User: What is the target, and where does the binder sit?

Model: The target is tRNA dimethylallyltransferase, a tRNA-modifying enzyme. The site combines helices rich in arginine and lysine, a tryptophan and tyrosine available for packing, and loops offering hydrogen bonds. All structures and binding outcomes here are computed, not measured.

User: The target sequence is: MKEKTLIVVTGPTGVGKTEATLRLAERFDVPVINADSRQIFSEIPIGTAAPTATQQARVRHYFVGNHHLEDYYSASLFEEDVLKIINEASSKVSLLSGGSMMYIDAVCKGIDDIPTIRPEVRQEMMQLLDNEGLEKMCELLHEWDPEHWAVVDRNNPRRVIHALEICKQTGRTYTSFRSNTIKERPFNIIKIGLNRDRETLYQRINQRVLQMIDDGMIEEAQRVYPKRMLNSLNTVGYKELFEYLDGLTTLDEAIFKIQSNTRRYARKQLTWYKRDAEMTWFSPDNIEEILNYLSTISL

The starting minibinder, 85 residues long, is: DDDDDDEIEEELLKDLDKLASKFEYVFFYDDDEDDDEKKIDELFKEASEFKAKAKKNGMDVNELLSMMDFGGSLFEEEFKALMRS

Backbone model:
């Protein structure tokens, strides 16, 4: 039995994760480590249903509004940051909560996440190859990442260019991203899945979209509209509102699409999470059942 | 022999692109509520088959993923999660 335990709380969007998570965090007297790849962005709290200021006043949250839309942040960086938080915490229990499958997996299992290259970086490196030739590109790779230079097929321009693209875009060696070390976690992992009946879940999703609009989601979308090309904004909620702002739909059509797309995503999330045999399922409304379950496990 | 490796890599990248397109459709555009479990199971099976094929050819799936052009993909992270499952 390891000394520390990580409690993971997940479930489909709209299920009621936030309130259940807050009550668990209050009972264990621990902060929430938020696992949502969109709620990290300070510019879009309404449309991502980020924990509100009132909710954050109840319990400290990590990874809510701590990045900007243009920032590079990855599941691998999340893993590093969260492992540090868990290691430095005085409590034996840590609480990770969110809907991001990749962020949760990164913390629980570890991940080798080699970043995807932006088109402008790829174009720059290809132009450099055209201008300087492969031999010069290999010299650059030798300078920038000598460890990878030693093992790569240097006659393969694609492999050499790919490594250089990663180095250029990230400021880190390609070798640093290729760590395949499976790291045993220094904590026990307990996975809790939250679910509701399908009809109630859909009603909650539909109502939450209306509440987001009332809370200012349209104004939020207008503020970030100039940045709509960013991948961080290529998500349900903002894509539909950008179409509305472009004049392609009415507001009612956009709201209907957001509701429909959110229900579809929630359904697929549920099907995905139910494949995890280590997940124990509860209603978010019955916190005492969750707490009773946790009391039967040696924490 | 170098040409054979490039040809296999390109085939794998095409297979991966097809799987990513199928994943995106099933997860984000398919309104048909019937057979969600079957459709998701098919994605996991195809991902497992791809991983086995890449391994047989000495290719690193994470490296192949990093070479993909996800340009405008709605849920790149979710697809990467599938491929690492």
């Amino acid at each position: 039995m390891k000394e520390k335990t990580l409690i993971v709380v997940t479930g489909p969007t709209g299920v009621g994760k936030t309130e259940a998570t807050l009550r668990l965090a209050e009972r264990f007297d621990v902060p929430v480590i938020n696992a949502d790849s969109r709620q990290i962005f300070s510019e879009i709290p309404i449309g991502t249903a980020a924990p509100t200021a009132t909710q954050q006043a109840r319990v400290r949250h990590y990874f809510v509004g701590n990045h900007h839309l243009e920032d590079y942040y990855s599941a691998s960086l999340f893993e590093e940051d969260v492992l540090k938080i868990i290691n430095e915490a005085s409590s034996k229990v840590s609480l990770l909560s969110g809907g991001s499958m990749m962020y949760i997996d990164a913390v629980c299992k570890g991940i080798d996440d080699i970043p995807t290259i932006r088109p402008e970086v790829r174009q720059e490196m290809m132009q450099l190859l055209d201008n300087e030739g492969l031999e010069k590109m290999c010299e650059l790779l030798h300078e920038w990442d000598p460890e990878h230079w030693a093992v790569v097929d240097r006659n393969n321009p694609r492999r050499v260019i790919h490594a250089l693209e990663i180095c250029k875009q990230t400021g880190r060696t390609y070798t640093s991203f290729r760590s395949n070390t499976i790291k045993e976690r220094p904590f026990n992992i307990i996975k809790i899945g939250l679910n509701r009946d399908r009809e109630t879940l859909y009603q909650r999703i539909n109502q939450r979209v209306l509440q987001m609009i009332d809370d200012g989601m349209i104004e939020e979308a207008q503020r970030v509209y100039p940045k709509r090309m960013l991948n961080s904004l290529n998500t349900v909620g903002y894509k539909e509102l950008f179409e509305y702002l472009d004049g392609l739909t009415t507001l009612d059509e956009a709201i209907f699409k957001i509701q429909s797309n959110t229900r579809r995503y929630a359904r697929k999330q549920l099907t995905w999470y139910k494949r995890d045999a280590e997940m124990t399922w509860f209603s978010p409304d019955n916190i005492e059942e969750i707490l009773n379950y946790l009391s039967t496990i040696s924490l | 022999d170098d040409d054979d490796d490039d040809e296999i890599e390109e085939e794998l990248l095409k297979d991966l692109d097809k799987l990513a397109s199928k994943f995106e459709y099933v997860f984000f555009y398919d309104d048909d509520e019937d057979d969600d479990e079957k459709k998701i199971d098919e994605l996991f099976k195809e991902a497992s088959e791809f991983k086995a094929k890449a391994k047989k050819n000495g290719m690193d799936v994470n490296e192949l993923l990093s070479m993909m052009d996800f340009g405008g993909s709605l849920f790149e992270e979710e697809f990467k999660a599938l491929m690492r499952s």

Each trial makes substitutions in the template, the best binder so far. The first has Glu9 to Asp and Phe75 to Ile. Glu9 forms salt bridges with target Arg158 and Arg159; Phe75 has no steady contact. Is binding predicted to weaken or strengthen?

Model: Neither; predicted binding is steady. Asp9 keeps the bridge to target Arg159, rests against Arg158 and hydrogen-bonds to Asn156. A shorter acid seems adequate for this basic patch.

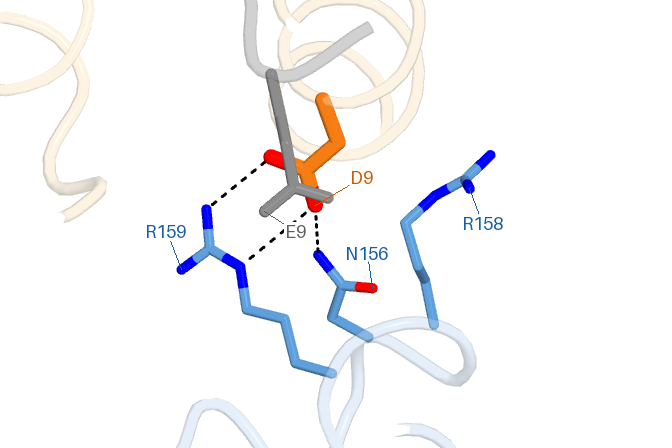
Glu9 to Asp, with the old side chain gray, the new one orange, and target Asn156, Arg158 and Arg159 blue. The close-ups each come from a single predicted structure, whose polar contacts are dashed; the description keeps to bonds found in a majority of the models.

User: Met59 grazes target Arg159, while Glu77 hydrogen-bonds to target Ser37 and touches Met102. Do Met59 to Gln and Glu77 to Val compromise predicted binding?

Model: No, the variant matches the template. Val77 keeps only the contact with target Met102, but Gln59 hydrogen-bonds to target Arg159, possibly compensating.

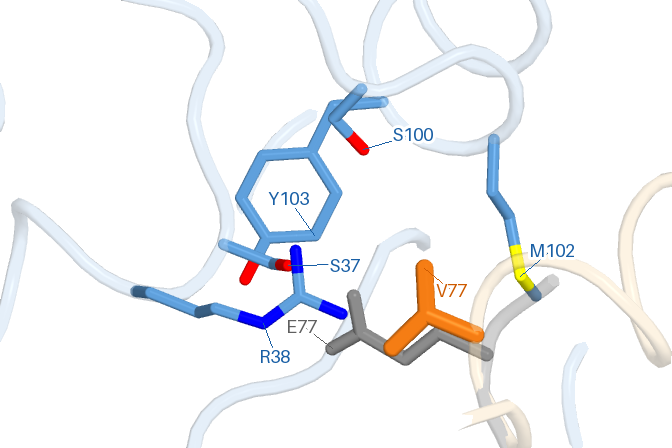
Glu77 to Val, near target Ser37, Ser100 and Met102.

User: Asp41 forms a salt bridge with target Arg275, and Met67 lies against target Arg159 and His162. True or false: Asp41 to Phe with Met67 to Gln would boost predicted affinity.

Model: False; predicted affinity goes down. Both new side chains only brush the target, and binder Glu63 loses its bridges to target Arg159 and Arg178. Lost charge pairing is a likely cause.

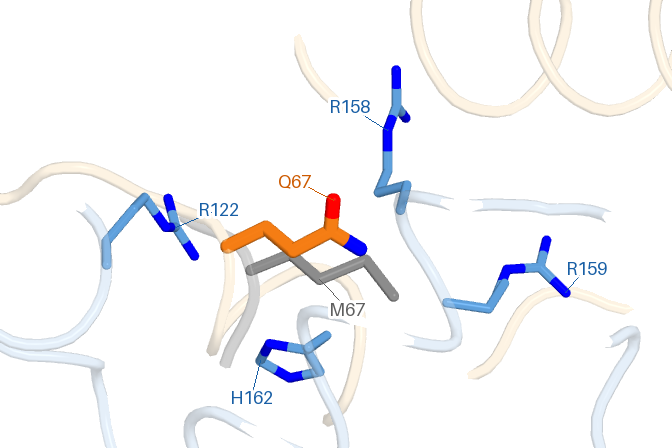
Met67 to Gln, near target Arg122, Arg158, Arg159 and His162.

User: Tyr29 skims target Lys239 and Arg264, and Glu33 rests on target Arg267. Do Tyr29 to Glu and Glu33 to Tyr weaken or strengthen modelled binding?

Model: They weaken it. Glu29 has no steady partner, while Tyr33 lies against target Arg198 and Arg267. Removing an acid beside these arginines may cost more than the ring contributes.

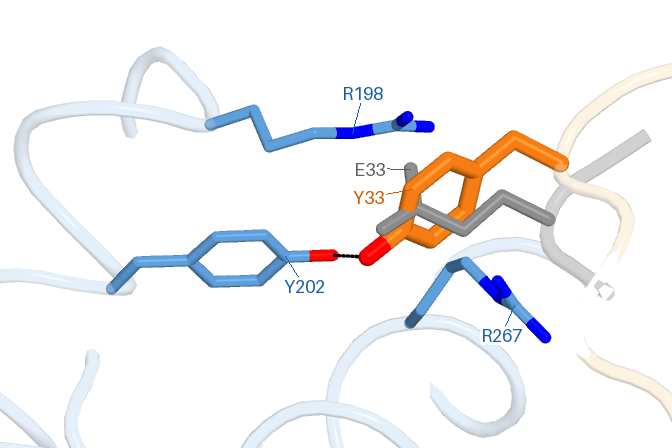
Glu33 to Tyr, near target Arg198, Tyr202 and Arg267.

User: Take Glu33 to Asp with Glu37 to Asn. Glu33 contacts target Arg267, and Glu37 just reaches target Thr271. Does this compromise predicted binding?

Model: Yes, it does. Both replacements keep the same partners, so the contacts don't explain the decline.

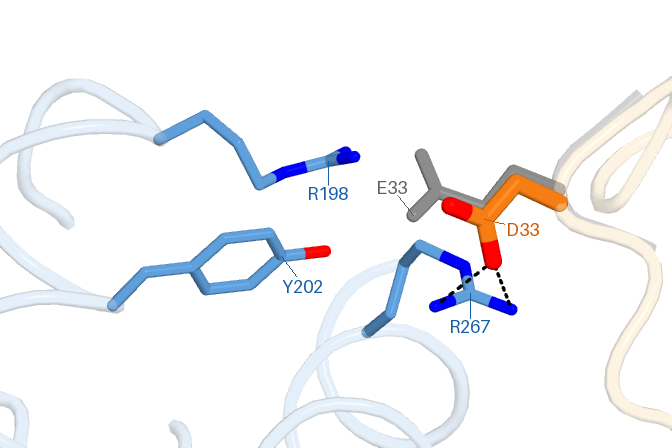
Glu33 to Asp, near target Arg198, Tyr202 and Arg267.

User: Asp2 sits near the like-charged target Asp153. Glu33 and Asp36 touch target Arg267, with Asp36 forming a salt bridge there and also touching target Lys268. Ser66 contacts target Ile114 and hydrogen-bonds to His162. True or false: Asp2 to His, Glu33 to Lys, Asp36 to Pro and Ser66 to Lys would raise predicted affinity.

Model: False; predicted affinity falls sharply. No reliable bound arrangement emerges. Lysines near a basic surface and proline in a helix are plausible liabilities, but their effects can't be separated.

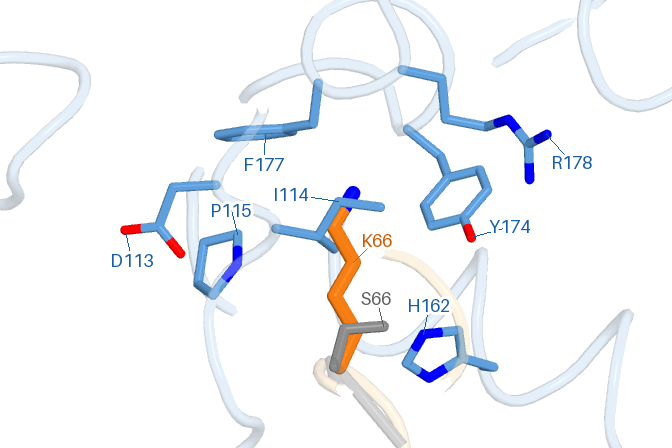
Ser66 to Lys, with the variant overlaid on the template's pose, near target Ile114, His162 and Tyr174.

User: Now pair Glu33 to Asp with Glu37 to Ser, again changing the residues beside target Arg267 and Thr271. Is binding expected to weaken or strengthen?

Model: It is expected to weaken. Asp33 adds a salt bridge to target Arg198 and Ser37 still grazes target Thr271, while binder Gly72 loses its backbone bond to target Asn234. The cause is unclear, since both Asp33 variants also remove Glu37.

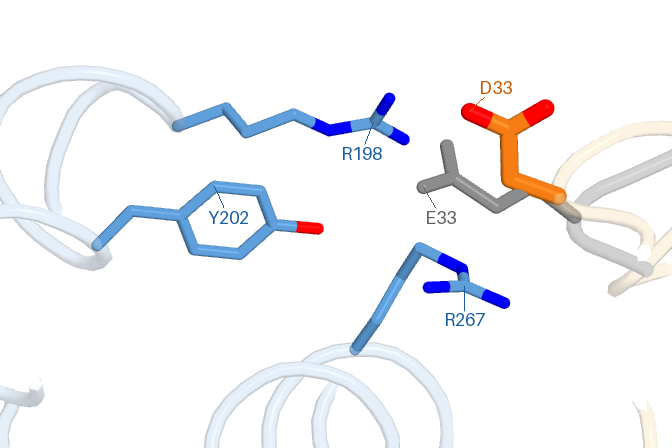
Glu33 to Asp, beside target Arg198, Tyr202 and Arg267.

User: Phe27 nestles against target Tyr265, Lys268 and Trp272; Asp32 brushes target Arg267. Do Phe27 to Asp and Asp32 to Arg compromise computed binding?

Model: Yes, they do. Asp27 has no lasting contact, Arg32 hardly reaches target Arg198, and binder Val26 and Phe28 lose backbone bonds to the target. A small acid probably cannot replace the nonpolar packing at position 27.

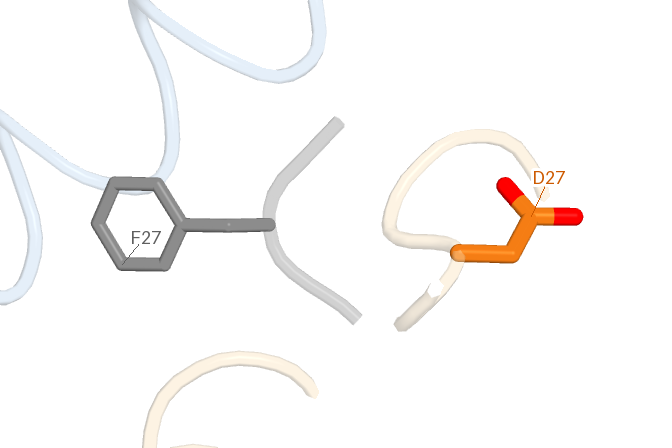
Phe27 to Asp, with the old binder overlaid on the new pose and no target residue close enough to draw.

User: Asp41 pairs with target Arg275, and Glu76 touches and hydrogen-bonds to target Thr116. True or false: Asp41 to Ile with Glu76 to Asp would boost modelled affinity.

Model: False; modelled affinity drops steeply. Neither replacement holds a steady contact. Isoleucine cannot form the salt bridge, and aspartate may be too short to reach target Thr116.

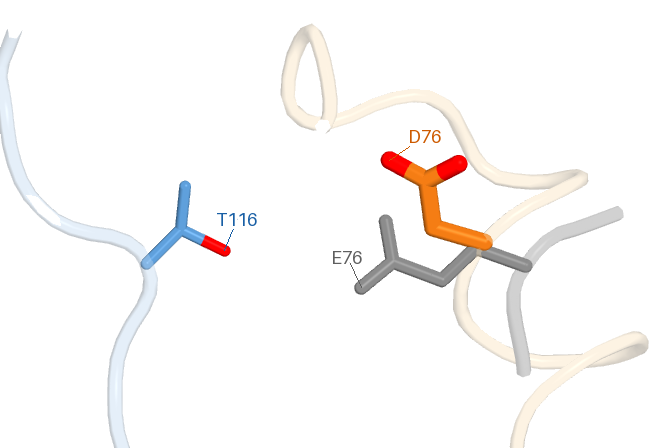
Glu76 to Asp, with target Thr116.

User: Consider Tyr29 to Glu with Asn62 to Ser. Tyr29 skims target Lys239 and Arg264; Asn62 touches target Asp112 and hydrogen-bonds to its backbone. Does predicted binding weaken or strengthen?

Model: Neither; it holds steady. Ser62 reproduces both contacts and Glu29 stays peripheral, which may explain the tolerance. This also points to Tyr33 as the likelier problem in the earlier Glu29 variant.

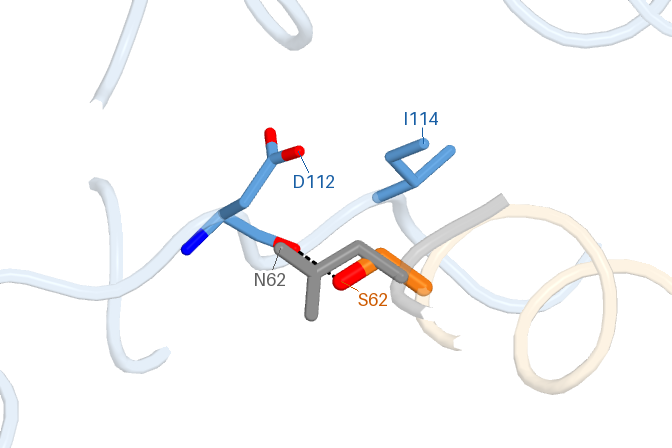
Asn62 to Ser, near target Asp112 and Ile114.

User: Take Tyr29 to Phe, Asp41 to Ile, Ser66 to Phe and Glu78 to Arg. Tyr29 is peripheral, Asp41 pairs with target Arg275, Ser66 meets target Ile114 and His162, and Glu78 touches target Met101 and hydrogen-bonds to Tyr265. Is predicted binding compromised?

Model: Yes, severely, and the binder cannot be placed with confidence. Losing acids at a basic site and crowding position 66 could both contribute.

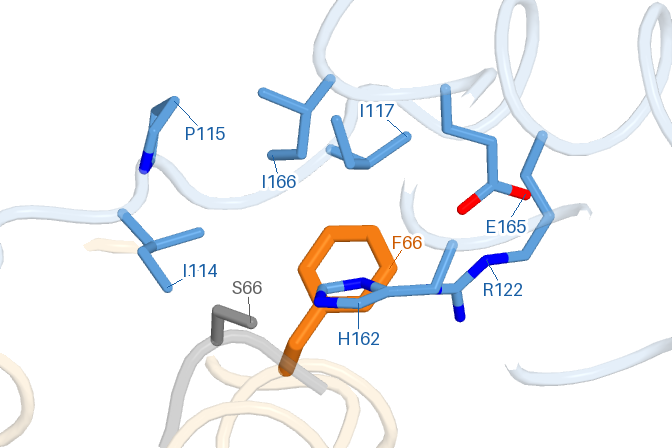
Ser66 to Phe, near target Ile114, Pro115 and His162.

User: Glu78 meets target Met101 and Tyr265. Arg84 touches target Ile111, bonds to the backbone of Asp112 and pairs with Asp113. True or false: Glu78 to Asp with Arg84 to Asn would boost predicted affinity.

Model: True, predicted affinity goes up, and this becomes the template. Asp78 keeps both contacts and adds packing against target Tyr265. Asn84 gives up the salt bridge but still touches target Ile111, and its backbone bonds to target Lys109. Shorter side chains may fit better here, though neither substitution is isolated.

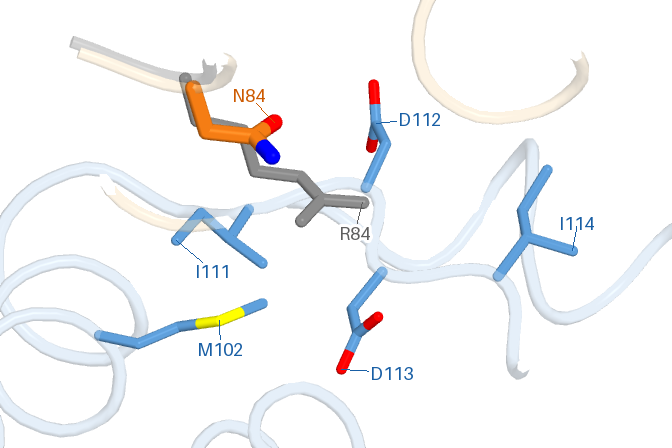
Arg84 to Asn, near target Ile111, Asp112 and Asp113.

User: Next come Tyr29 to Glu, Ile40 to Phe, Asn62 to Ala and Leu74 to Gln. Tyr29 remains peripheral, Ile40 touches target Lys268 and Thr271, Asn62 bonds to target Asp112, and Leu74 lies against target Asn234, Thr235 and Lys239. Does modelled binding weaken or strengthen?

Model: It strengthens, and all four enter the template. Gln74 hydrogen-bonds to target Thr235 and the Val236 backbone, and touches Tyr265. Phe40 extends its packing to target Trp272 and Arg275, Ala62 rests on target Asp112 and Ile114, and Glu29 grazes target Arg264. Satisfying the target loop's polar groups plausibly helps, but the gain belongs to the set.

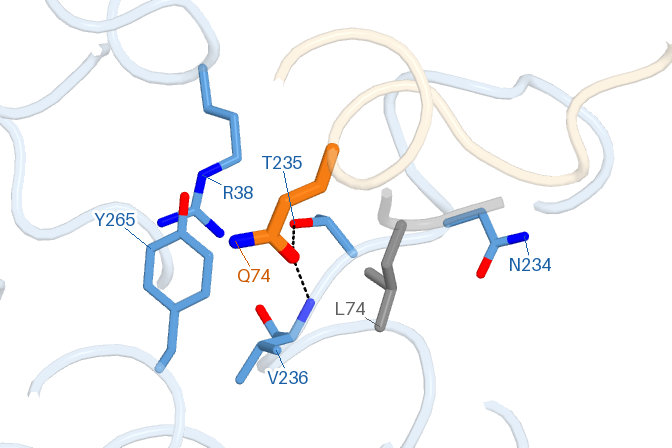
Leu74 to Gln, with the old binder overlaid on the new pose, near target Thr235, Val236 and Tyr265.

User: Asp30 bonds through its backbone to target Arg267, and Leu82 leans on target Trp272. Do Asp30 to Thr and Leu82 to His compromise predicted binding?

Model: Yes, greatly. Both contacts persist, but binder Phe23 leaves target Trp272 and binder Ser73 loses a backbone bond to target Asn231. The more polar histidine may suit the tryptophan poorly, though the contacts don't explain so large a drop.

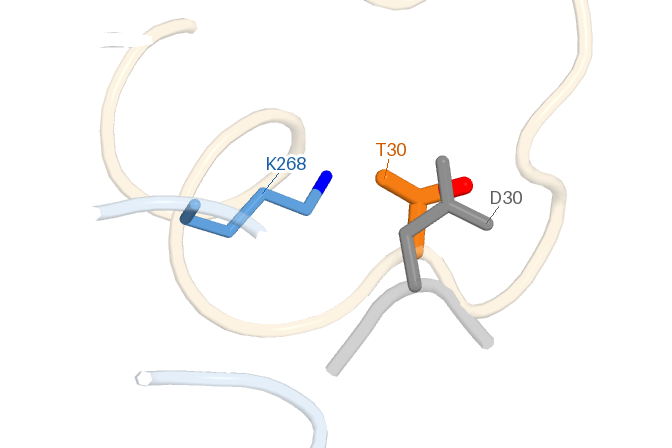
Asp30 to Thr, with target Lys268.

User: Asp30 has that same bond to target Arg267, which Asp32 brushes. True or false: Asp30 to Asn with Asp32 to Arg would raise computed affinity.

Model: False; computed affinity stays level. The Asn30 backbone bonds to target Arg267 and Lys268, and Arg32 remains marginal. Neither acid seems essential, which casts more suspicion on His82 and Asp27 in the earlier pairs.

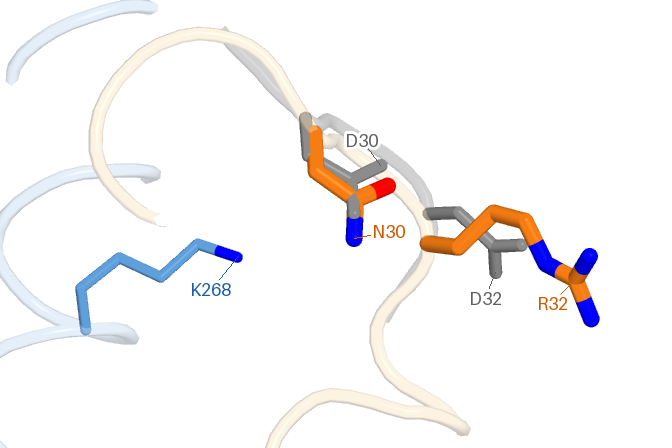
Asp30 to Asn and Asp32 to Arg, with target Lys268.

User: Phe28 touches target Tyr265 and bonds through its backbone to Arg264. Phe40 covers target Lys268, Thr271, Trp272 and Arg275. Do Phe28 to Tyr and Phe40 to Ile weaken or strengthen predicted binding?

Model: Neither; it's steady, so the template keeps both phenylalanines. Tyr28 preserves the contacts, while Ile40 no longer reaches target Trp272 or Arg275. The ring at position 40 appears dispensable, unless Tyr28 compensates.

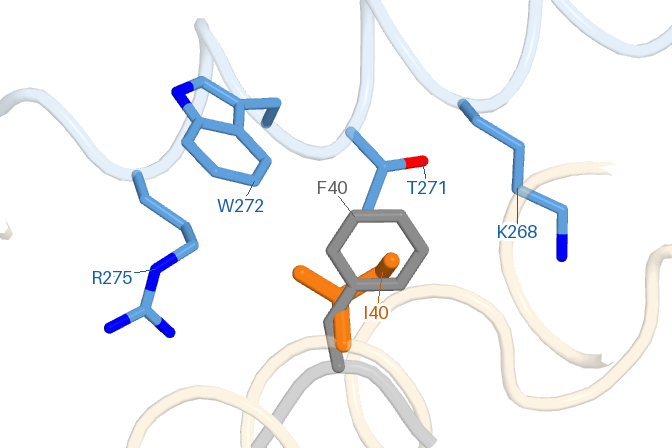
Phe40 to Ile, near target Lys268, Thr271, Trp272 and Arg275.

User: Phe27 now contacts target Met101, Tyr265, Lys268 and Trp272, and Gly72 skims target Asn231 and Asn234. Do Phe27 to Met and Gly72 to Ser compromise predicted binding?

Model: No, they improve it, and both are kept. Met27 retains all those partners except target Met101, and Ser72 rests on target Asn234 and hydrogen-bonds to its backbone. Methionine apparently supplies the packing that aspartate cannot, while serine may secure the loop contact.

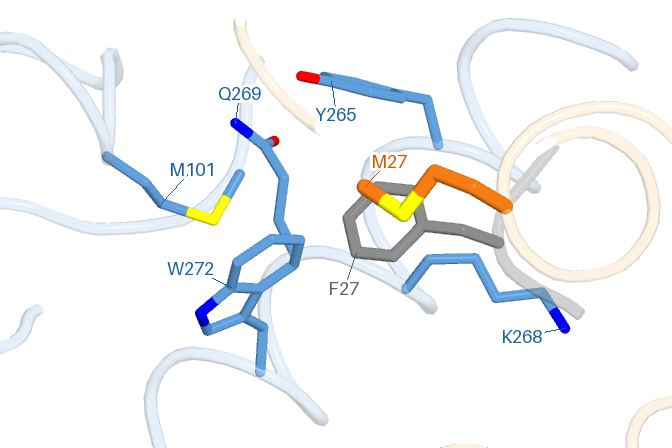
Phe27 to Met, near target Met101, Tyr265, Lys268 and Trp272.

User: Which design is best overall?

Model: The current template, which is predicted to bind far better than the start, with a confidently modelled interface. It carries Phe27 to Met, Tyr29 to Glu, Ile40 to Phe, Asn62 to Ala, Gly72 to Ser, Leu74 to Gln, Glu78 to Asp and Arg84 to Asn.

Its sequence is: DDDDDDEIEEELLKDLDKLASKFEYVMFEDDDEDDDEKKFDELFKEASEFKAKAKKNGMDVAELLSMMDFGSSQFEEDFKALMNS

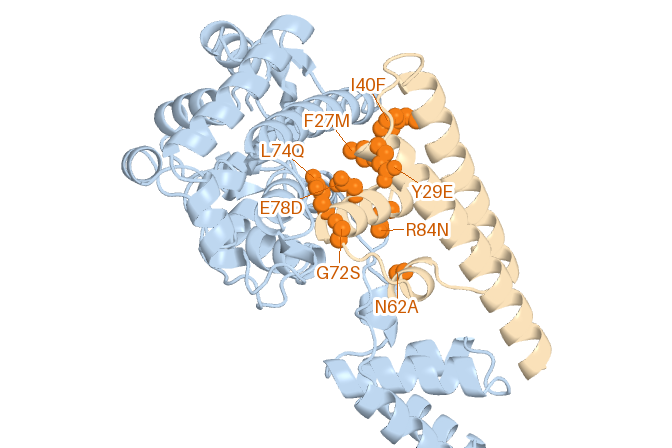
The final complex, with the target pale blue, the binder pale orange and side chains that differ from the start as orange spheres.

User: What does this target want from a binder?

Model: The predictions favor nonpolar packing around target Tyr265 and Trp272, supplied by Met or Phe at binder position 27, an aromatic ring at 28, Phe or Ile at 40, and Phe23, Phe44 and Leu82. They also favor acids facing the target's arginines: Glu33 and Asp36 at target Arg267, Asp41 at target Arg275, and Glu or Asp at position 9.

Along the target's loops, they favor hydrogen bonding from binder Ser72 and Gln74 to the stretch from target Asn234 to Val236, and a compact residue at binder position 62. Binder Asp78 and Asn84 are favored as a pair.

The predictions argue against an acid at binder position 27, hydrophobic replacements for Asp41, replacing Glu33, bulky residues at 66 and histidine at 82. Because every trial combines substitutions, each of these preferences remains an inference.